# Fitting an antibody to the sheet of a HotDog domain

An exposed β-sheet poses a mixed chemical problem: nonpolar side chains lie beside amides and charges, and a binder must cover the former while finding partners for any polar groups it takes out of water. The site considered here, formed mostly of strands, belonged to the HotDog ACOT-type domain of human acetyl-coenzyme A thioesterase.

Target sequence: RGTSVQSIELVLPPHANHHGNTFGGQIMAWMETVATISASRLCWAHPFLKSVDMFKFRGPSTVGDRLVFTAIVNNTFQTCVEVGVRVEAFDCQEWAEGRGRHINSAFLIYNAADDK

Starting antibody Fv: VH: QVQLVQSGAEVKKPGASVKVSCKAFGYTFTSYLMHWVRQAPGQGLEWVGWIQPELDMPRYAQKFQGRVTMTRDTSISTAYMELSRLRSDDTAVYYCARLEKRRGDYFFGYWGQGTMVTVSS VL: DIQMTQSPSSVSASVGDRVTIACQASQSIKSYLNWYQQRPGKAPQLLIYKASTLQSGVPSRFSGSGSGTDFTLTINSLQPEDFATYYCQQYSDDPTTFGGGTKLEIK

Structure prediction before any mutation:
Amino acid sequence: RGTSVQSIELVLPPHANHHGNTFGGQIMAWMETVATISASRLCWAHPFLKSVDMFKFRGPSTVGDRLVFTAIVNNTFQTCVEVGVRVEAFDCQEWAEGRGRHINSAFLIYNAADDK
Amino acid sequence: QVQLVQSGAEVKKPGASVKVSCKAFGYTFTSYLMHWVRQAPGQGLEWVGWIQPELDMPRYAQKFQGRVTMTRDTSISTAYMELSRLRSDDTAVYYCARLEKRRGDYFFGYWGQGTMVTVSS
Amino acid sequence: DIQMTQSPSSVSASVGDRVTIACQASQSIKSYLNWYQQRPGKAPQLLIYKASTLQSGVPSRFSGSGSGTDFTLTINSLQPEDFATYYCQQYSDDPTTFGGGTKLEIK
Repeated sequence: RGTSVQSIELVLPPHANHHGNTFGGQIMAWMETVATISASRLCWAHPFLKSVDMFKFRGPSTVGDRLVFTAIVNNTFQTCVEVGVRVEAFDCQEWAEGRGRHINSAFLIYNAADDK
Repeated sequence: QVQLVQSGAEVKKPGASVKVSCKAFGYTFTSYLMHWVRQAPGQGLEWVGWIQPELDMPRYAQKFQGRVTMTRDTSISTAYMELSRLRSDDTAVYYCARLEKRRGDYFFGYWGQGTMVTVSS
Repeated sequence: DIQMTQSPSSVSASVGDRVTIACQASQSIKSYLNWYQQRPGKAPQLLIYKASTLQSGVPSRFSGSGSGTDFTLTINSLQPEDFATYYCQQYSDDPTTFGGGTKLEIK
């Protein structure tokens, strides 16, 4: 099995501001979760987030959207693992049609805790 | 068996753009990074960037940032590299190369045949 | 970026000779170094990875050694097909970088 991990989150009122727009911090937390799982499929020890690179905010999401997070290991070097994460948002109709909006992406750099 | 087949040679004038394709055979295209490496005539190898085909997410060498765009079409297992605002020192053979997925190792195990891009006024 | 310096830039040799090609990194890269062979008009091909491990199908007359900053590719008993250009590549740090190449020519 590869390092590809996908998760789906439904945007609910606690995840959003009073206008119904999803908090950026919530999206980042979900991205980190899926990326950590992807990295851990390669690492023996629990990986620790070292840095976030090339973060792109491309557009908003709102309450009711389904957010699909896709993570996969890009590269390994020394004790580090780089994980790419792509976030797509779907409203009800877009979900039925399978046509998502690319709203966020980033590279998350992890360090292996066990010096390996 | 793994094979990477690139588009044919291109002749361009300074200021133009070029788009080189690399079609992958014999493996799951989205499972591996695709790198682009160039080689000017009589010169060594220079890394240009890569794309993660699963995510449609590229990374570019600093030298090319702002002039290069790497994309792919997963339905035809093809990666693309587009270089804009060409200058004479962009004359080179452009290779696609698959990064091999082995723990701790980082090497290009399979290369395309190369695409000569000539930029002349 | 880590600079990779190869020497000599070219070497002439005869079939049966032993040839040594050097590669030096601007800072320690431990053993994170690859060697590639490029025959005229062809794409590079991997010979050796992680400084000393031969890729599958590579003849045993090729060997690699070194760690830290100084690395060597050795070809024992040269064959006609070995006349090519050889490149080292470091993968210790982003971005990956290549040496300038060593052209091995028939005498």

All structures and binding effects described here were computed, not measured. Antibody residues carry the prefix HC (heavy chain) or LC (light chain), and unprefixed residues belong to the target. Numbering runs sequentially along each chain. Each candidate was made from, and compared with, the best design so far, called the reference.

## Candidate 1

HC p.Leu33His was combined with HC p.Leu55Met. HC Leu33 had rested against Asn74, while HC Leu55 had covered Thr70, Ile72, Gly84 and Arg86, making a backbone hydrogen bond to the last. The candidate ranked far worse and was discarded. No reliable binding mode emerged, and neither substitution could be singled out as the cause.

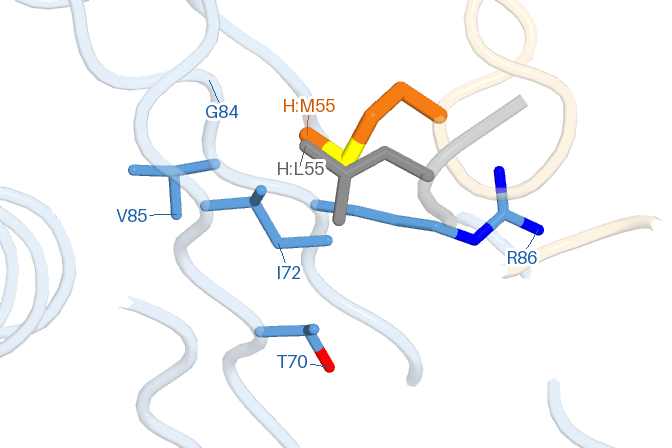
HC p.Leu55Met is shown with the old side chain gray, the new one orange, and target residues, including Thr70, Ile72 and Arg86, blue. Dashes in these pictures mark polar contacts in a single prediction; the discussion ignores those that don't recur across predictions.

## Candidate 2

LC p.Ser92Asn replaced a serine hydrogen-bonded to Gln78, and LC p.Asp94Arg replaced an acid lying near Glu82. Predicted binding was greatly improved, and both entered the reference. LC Asn92 formed a main-chain hydrogen bond with the Gln78 backbone, while LC Arg94 lay against Phe77 and made a salt bridge with Glu82. Turning repulsion into attraction probably helped, although the substitutions were not tested separately.

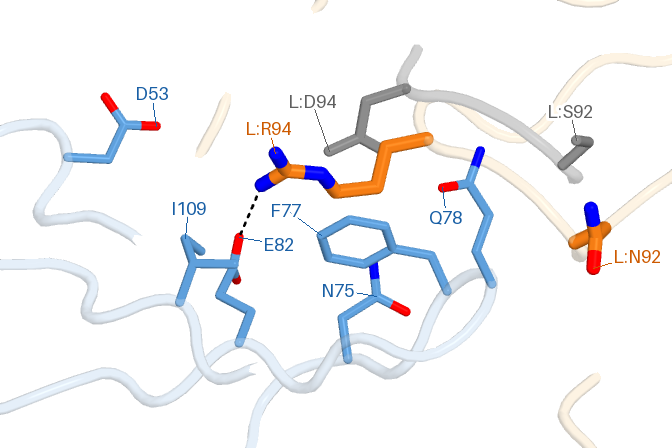
LC p.Ser92Asn and LC p.Asp94Arg appear with Phe77, Gln78 and Glu82.

## Candidate 3

HC p.Leu99Gln and HC p.Lys101Ile changed a leucine with no persistent target contact and a lysine that grazed Val73. The pair ranked better and was carried forward. HC Gln99 hydrogen-bonded to the Asn74 backbone, whereas HC Ile101 only brushed Asn74 and Asn75. Giving a backbone group a polar partner was a plausible, though unisolated, source of the gain.

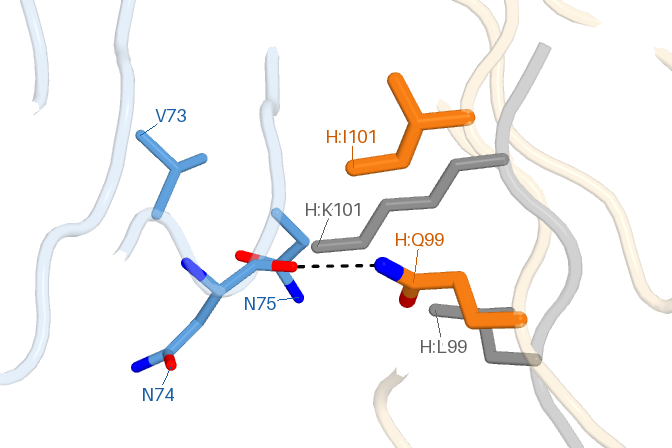
HC p.Leu99Gln and HC p.Lys101Ile are drawn with Val73, Asn74 and Asn75.

## Candidate 4

LC p.Arg94Ile replaced the arginine that contacted Phe77 and paired with Glu82. It was computed to be strongly unfavorable, so arginine stayed. Isoleucine still reached Phe77 but could not form the salt bridge, suggesting that nonpolar contact alone was insufficient here.

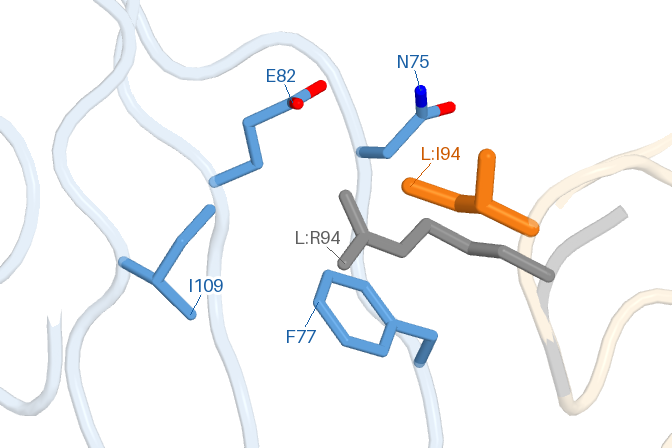
LC p.Arg94Ile is shown beside Phe77 and Glu82.

## Candidate 5

HC p.Leu33Arg altered the leucine against Asn74, and HC p.Arg59Thr altered an arginine that touched Phe107 and formed salt bridges with Asp53 and Glu82. This combination ranked far worse and was dropped. The complex could not be modelled with confidence. Lost charge pairing or crowding near Asn74 might have been responsible.

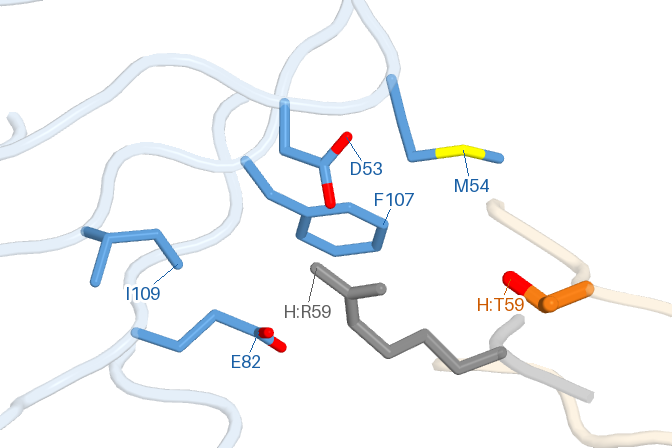
HC p.Arg59Thr appears with Asp53, Glu82 and Phe107.

## Candidate 6

HC p.Ser31Gly, at a position without lasting contacts, accompanied HC p.Gln99Leu, which reverted the glutamine bonded to the Asn74 backbone. Predicted binding was reduced, and the reference stood. HC Gly31 merely skimmed Ile72, as HC Leu99 did Asn74. Leucine's side chain cannot hydrogen-bond, so the result supported a role for glutamine, although glycine's flexibility might also have been costly.

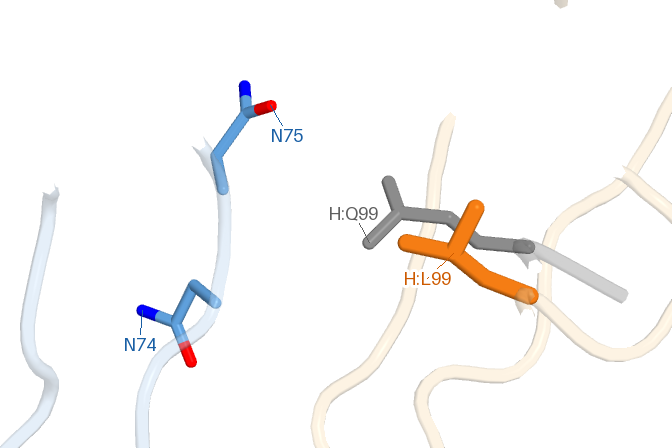
HC p.Gln99Leu is drawn beside Asn74 and Asn75.

## Candidate 7

HC p.Leu55Asp replaced the leucine lying across Thr70, Ile72, Gly84, Val85 and Arg86. The substitution was expected to reduce affinity sharply and was not kept. No dependable pose was found. A carboxylate was probably too costly to desolvate on this largely nonpolar patch, even with Arg86 nearby.

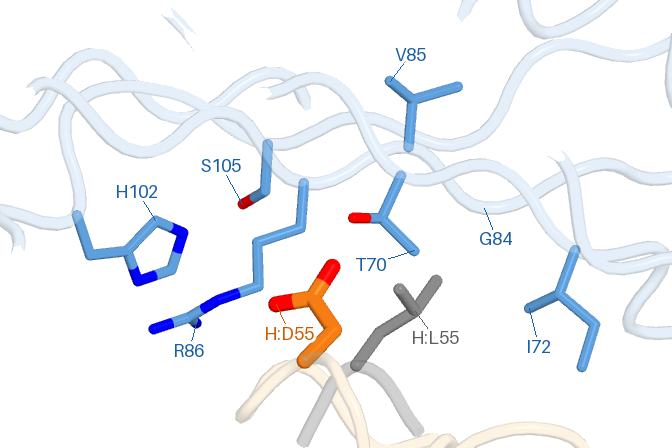
HC p.Leu55Asp is shown with Thr70, Ile72, Gly84, Val85 and Arg86.

## Candidate 8

HC p.Leu33Ser changed only the leucine adjoining Asn74. The candidate ranked far worse, and leucine was retained. Serine hydrogen-bonded to the Asn74 backbone, but HC Gln52 lost its own hydrogen bond to Asn74. Since the histidine and arginine candidates had also fared poorly, leucine's nonpolar shape appeared to matter more than an added polar group.

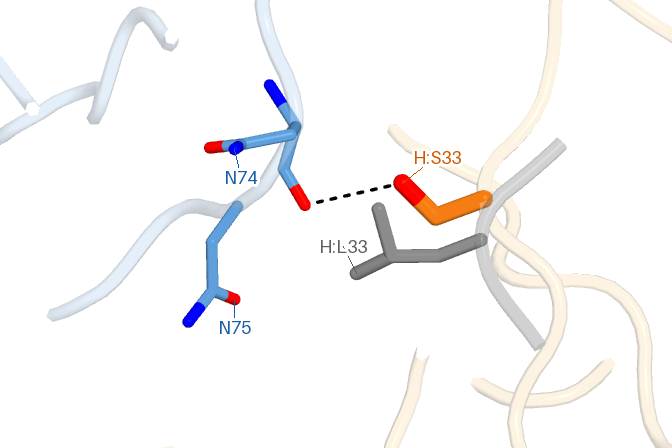
HC p.Leu33Ser appears beside Asn74 and Asn75.

## Candidate 9

HC p.Ser31Asp was paired with HC p.Trp50Lys. The serine had no stable target partner, whereas the tryptophan spanned Asn74, Glu82 and Phe107. Predicted binding was greatly reduced, and neither was adopted. HC Asp31 remained unengaged, and HC Lys50 hydrogen-bonded to the Asn74 backbone without reproducing the ring's packing. Losing that broad aromatic surface was the likelier cause.

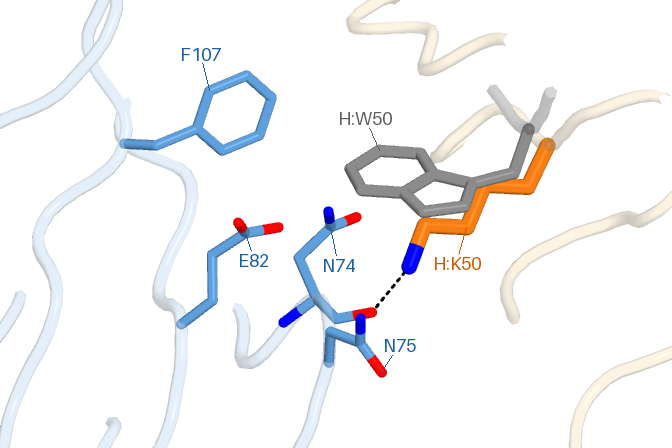
HC p.Trp50Lys is drawn with Asn74, Glu82 and Phe107.

## Candidate 10

HC p.Trp50His and HC p.Leu55Trp changed the ring against Phe107 and the leucine over the Ile72 patch. Together they were computed to be highly unfavorable, leaving the reference in place. The binding mode was too uncertain to interpret, but histidine may have been too small for its position, or tryptophan too large for the leucine's.

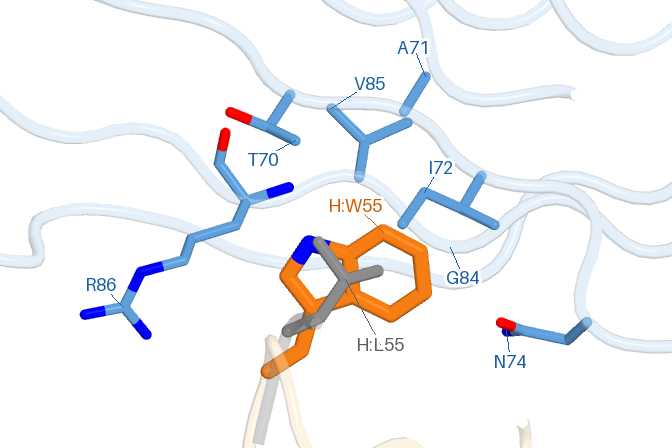
HC p.Leu55Trp is shown with Thr70, Ile72, Val85 and Arg86.

## Candidate 11

LC p.Asn92Tyr replaced a residue whose backbone bonded to that of Gln78. It ranked slightly better and joined the reference. Tyrosine preserved the bond and also leaned against Gln78, an added contact that probably explained the small gain.

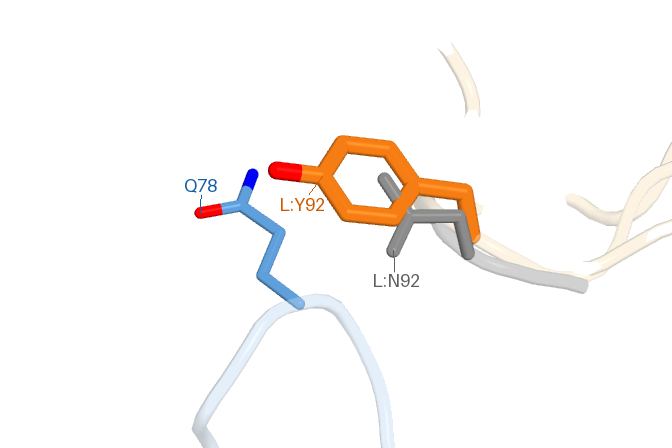
LC p.Asn92Tyr appears beside Gln78.

## Candidate 12

LC p.Asp93Lys reversed the charge of a residue that touched and hydrogen-bonded to Gln78. Predicted binding was essentially unchanged, and the reference kept aspartate. Lysine maintained the packing without the hydrogen bond, suggesting that neither that bond nor the sign of the charge was decisive.

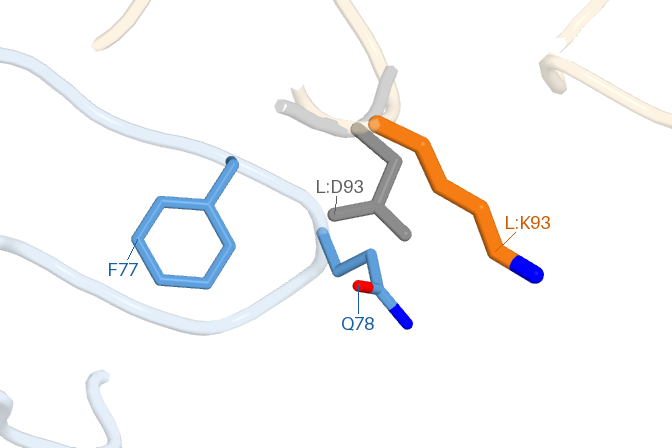
LC p.Asp93Lys is drawn with Phe77 and Gln78.

## Candidate 13

HC p.Glu100Gln, at a position with no consistent contact, was combined with LC p.Arg94Lys, opposite Phe77 and Glu82. The candidate ranked about level with the reference and did not replace it. HC Gln100 scarcely reached Arg1, while LC Lys94 kept both the Phe77 contact and the Glu82 salt bridge. Set beside the isoleucine result, this implied that positive charge mattered more than arginine's particular shape.

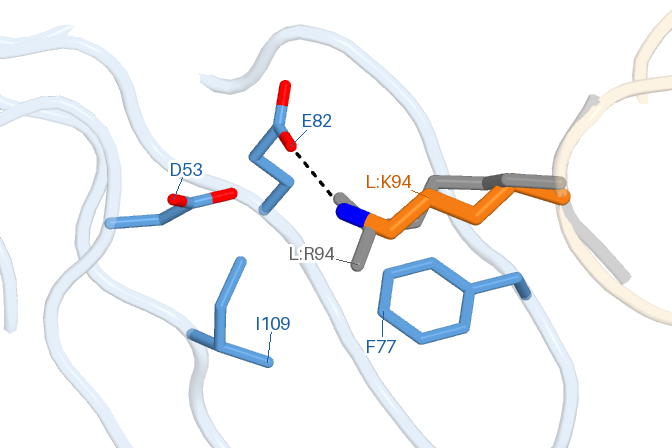
LC p.Arg94Lys is shown with Asp53, Phe77 and Glu82.

## Candidate 14

LC p.Asp93Ile placed a branched hydrocarbon where aspartate had touched and hydrogen-bonded to Gln78. It was expected to enhance affinity slightly and was accepted. Isoleucine stayed against Gln78, and HC Gln99 gained a hydrogen bond to Asn75. An uncharged side chain may have been easier to bury than aspartate or lysine, though the contacts did not settle this.

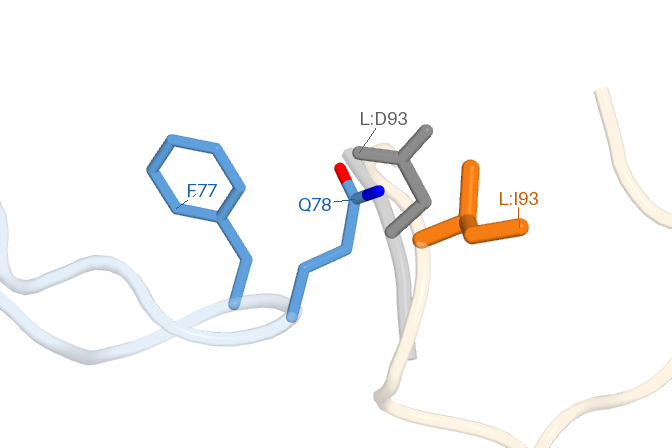
LC p.Asp93Ile appears with Phe77 and Gln78.

## The final design and what the site favored

Candidate 14 was the best overall: VH: QVQLVQSGAEVKKPGASVKVSCKAFGYTFTSYLMHWVRQAPGQGLEWVGWIQPELDMPRYAQKFQGRVTMTRDTSISTAYMELSRLRSDDTAVYYCARQEIRRGDYFFGYWGQGTMVTVSS VL: DIQMTQSPSSVSASVGDRVTIACQASQSIKSYLNWYQQRPGKAPQLLIYKASTLQSGVPSRFSGSGSGTDFTLTINSLQPEDFATYYCQQYYIRPTTFGGGTKLEIK

It carried HC p.Leu99Gln, HC p.Lys101Ile, LC p.Ser92Tyr, LC p.Asp93Ile and LC p.Asp94Arg. It ranked far better than the starting antibody, with a confidently predicted interface.

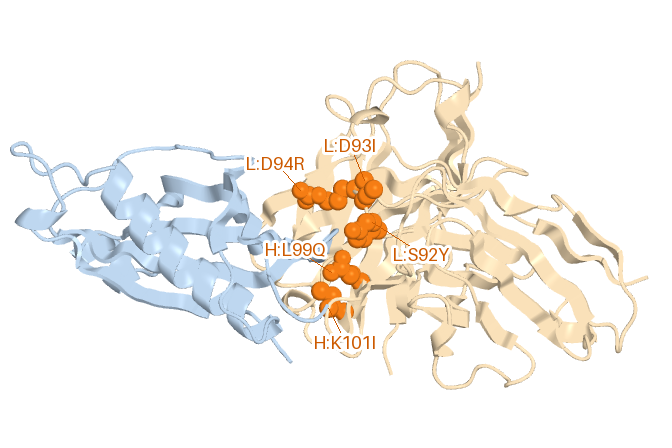
The final complex is shown with the target pale blue, the antibody pale orange, and side chains that differ from the start as orange spheres.

The predictions favored a closely fitted heavy-chain core: HC Leu33 against Asn74 and Asn75, aromatic HC Trp50 against Asn74 and Phe107, and aliphatic HC Leu55 on the Ile72 patch. Around it, they favored positive charge facing the target's acids, with arginine or lysine at LC 94 for Glu82 and HC Arg59 for Asp53 and Glu82, plus an amide at HC 99 for the Asn74 backbone. The evidence for HC 50, 59 and 99 came only from paired substitutions. Near Gln78, tyrosine at LC 92 and isoleucine at LC 93 offered smaller gains.

The predictions argued against acidic or purely nonpolar residues at LC 94, and against trading the core's nonpolar packing for polar or charged side chains, even when these formed a new hydrogen bond.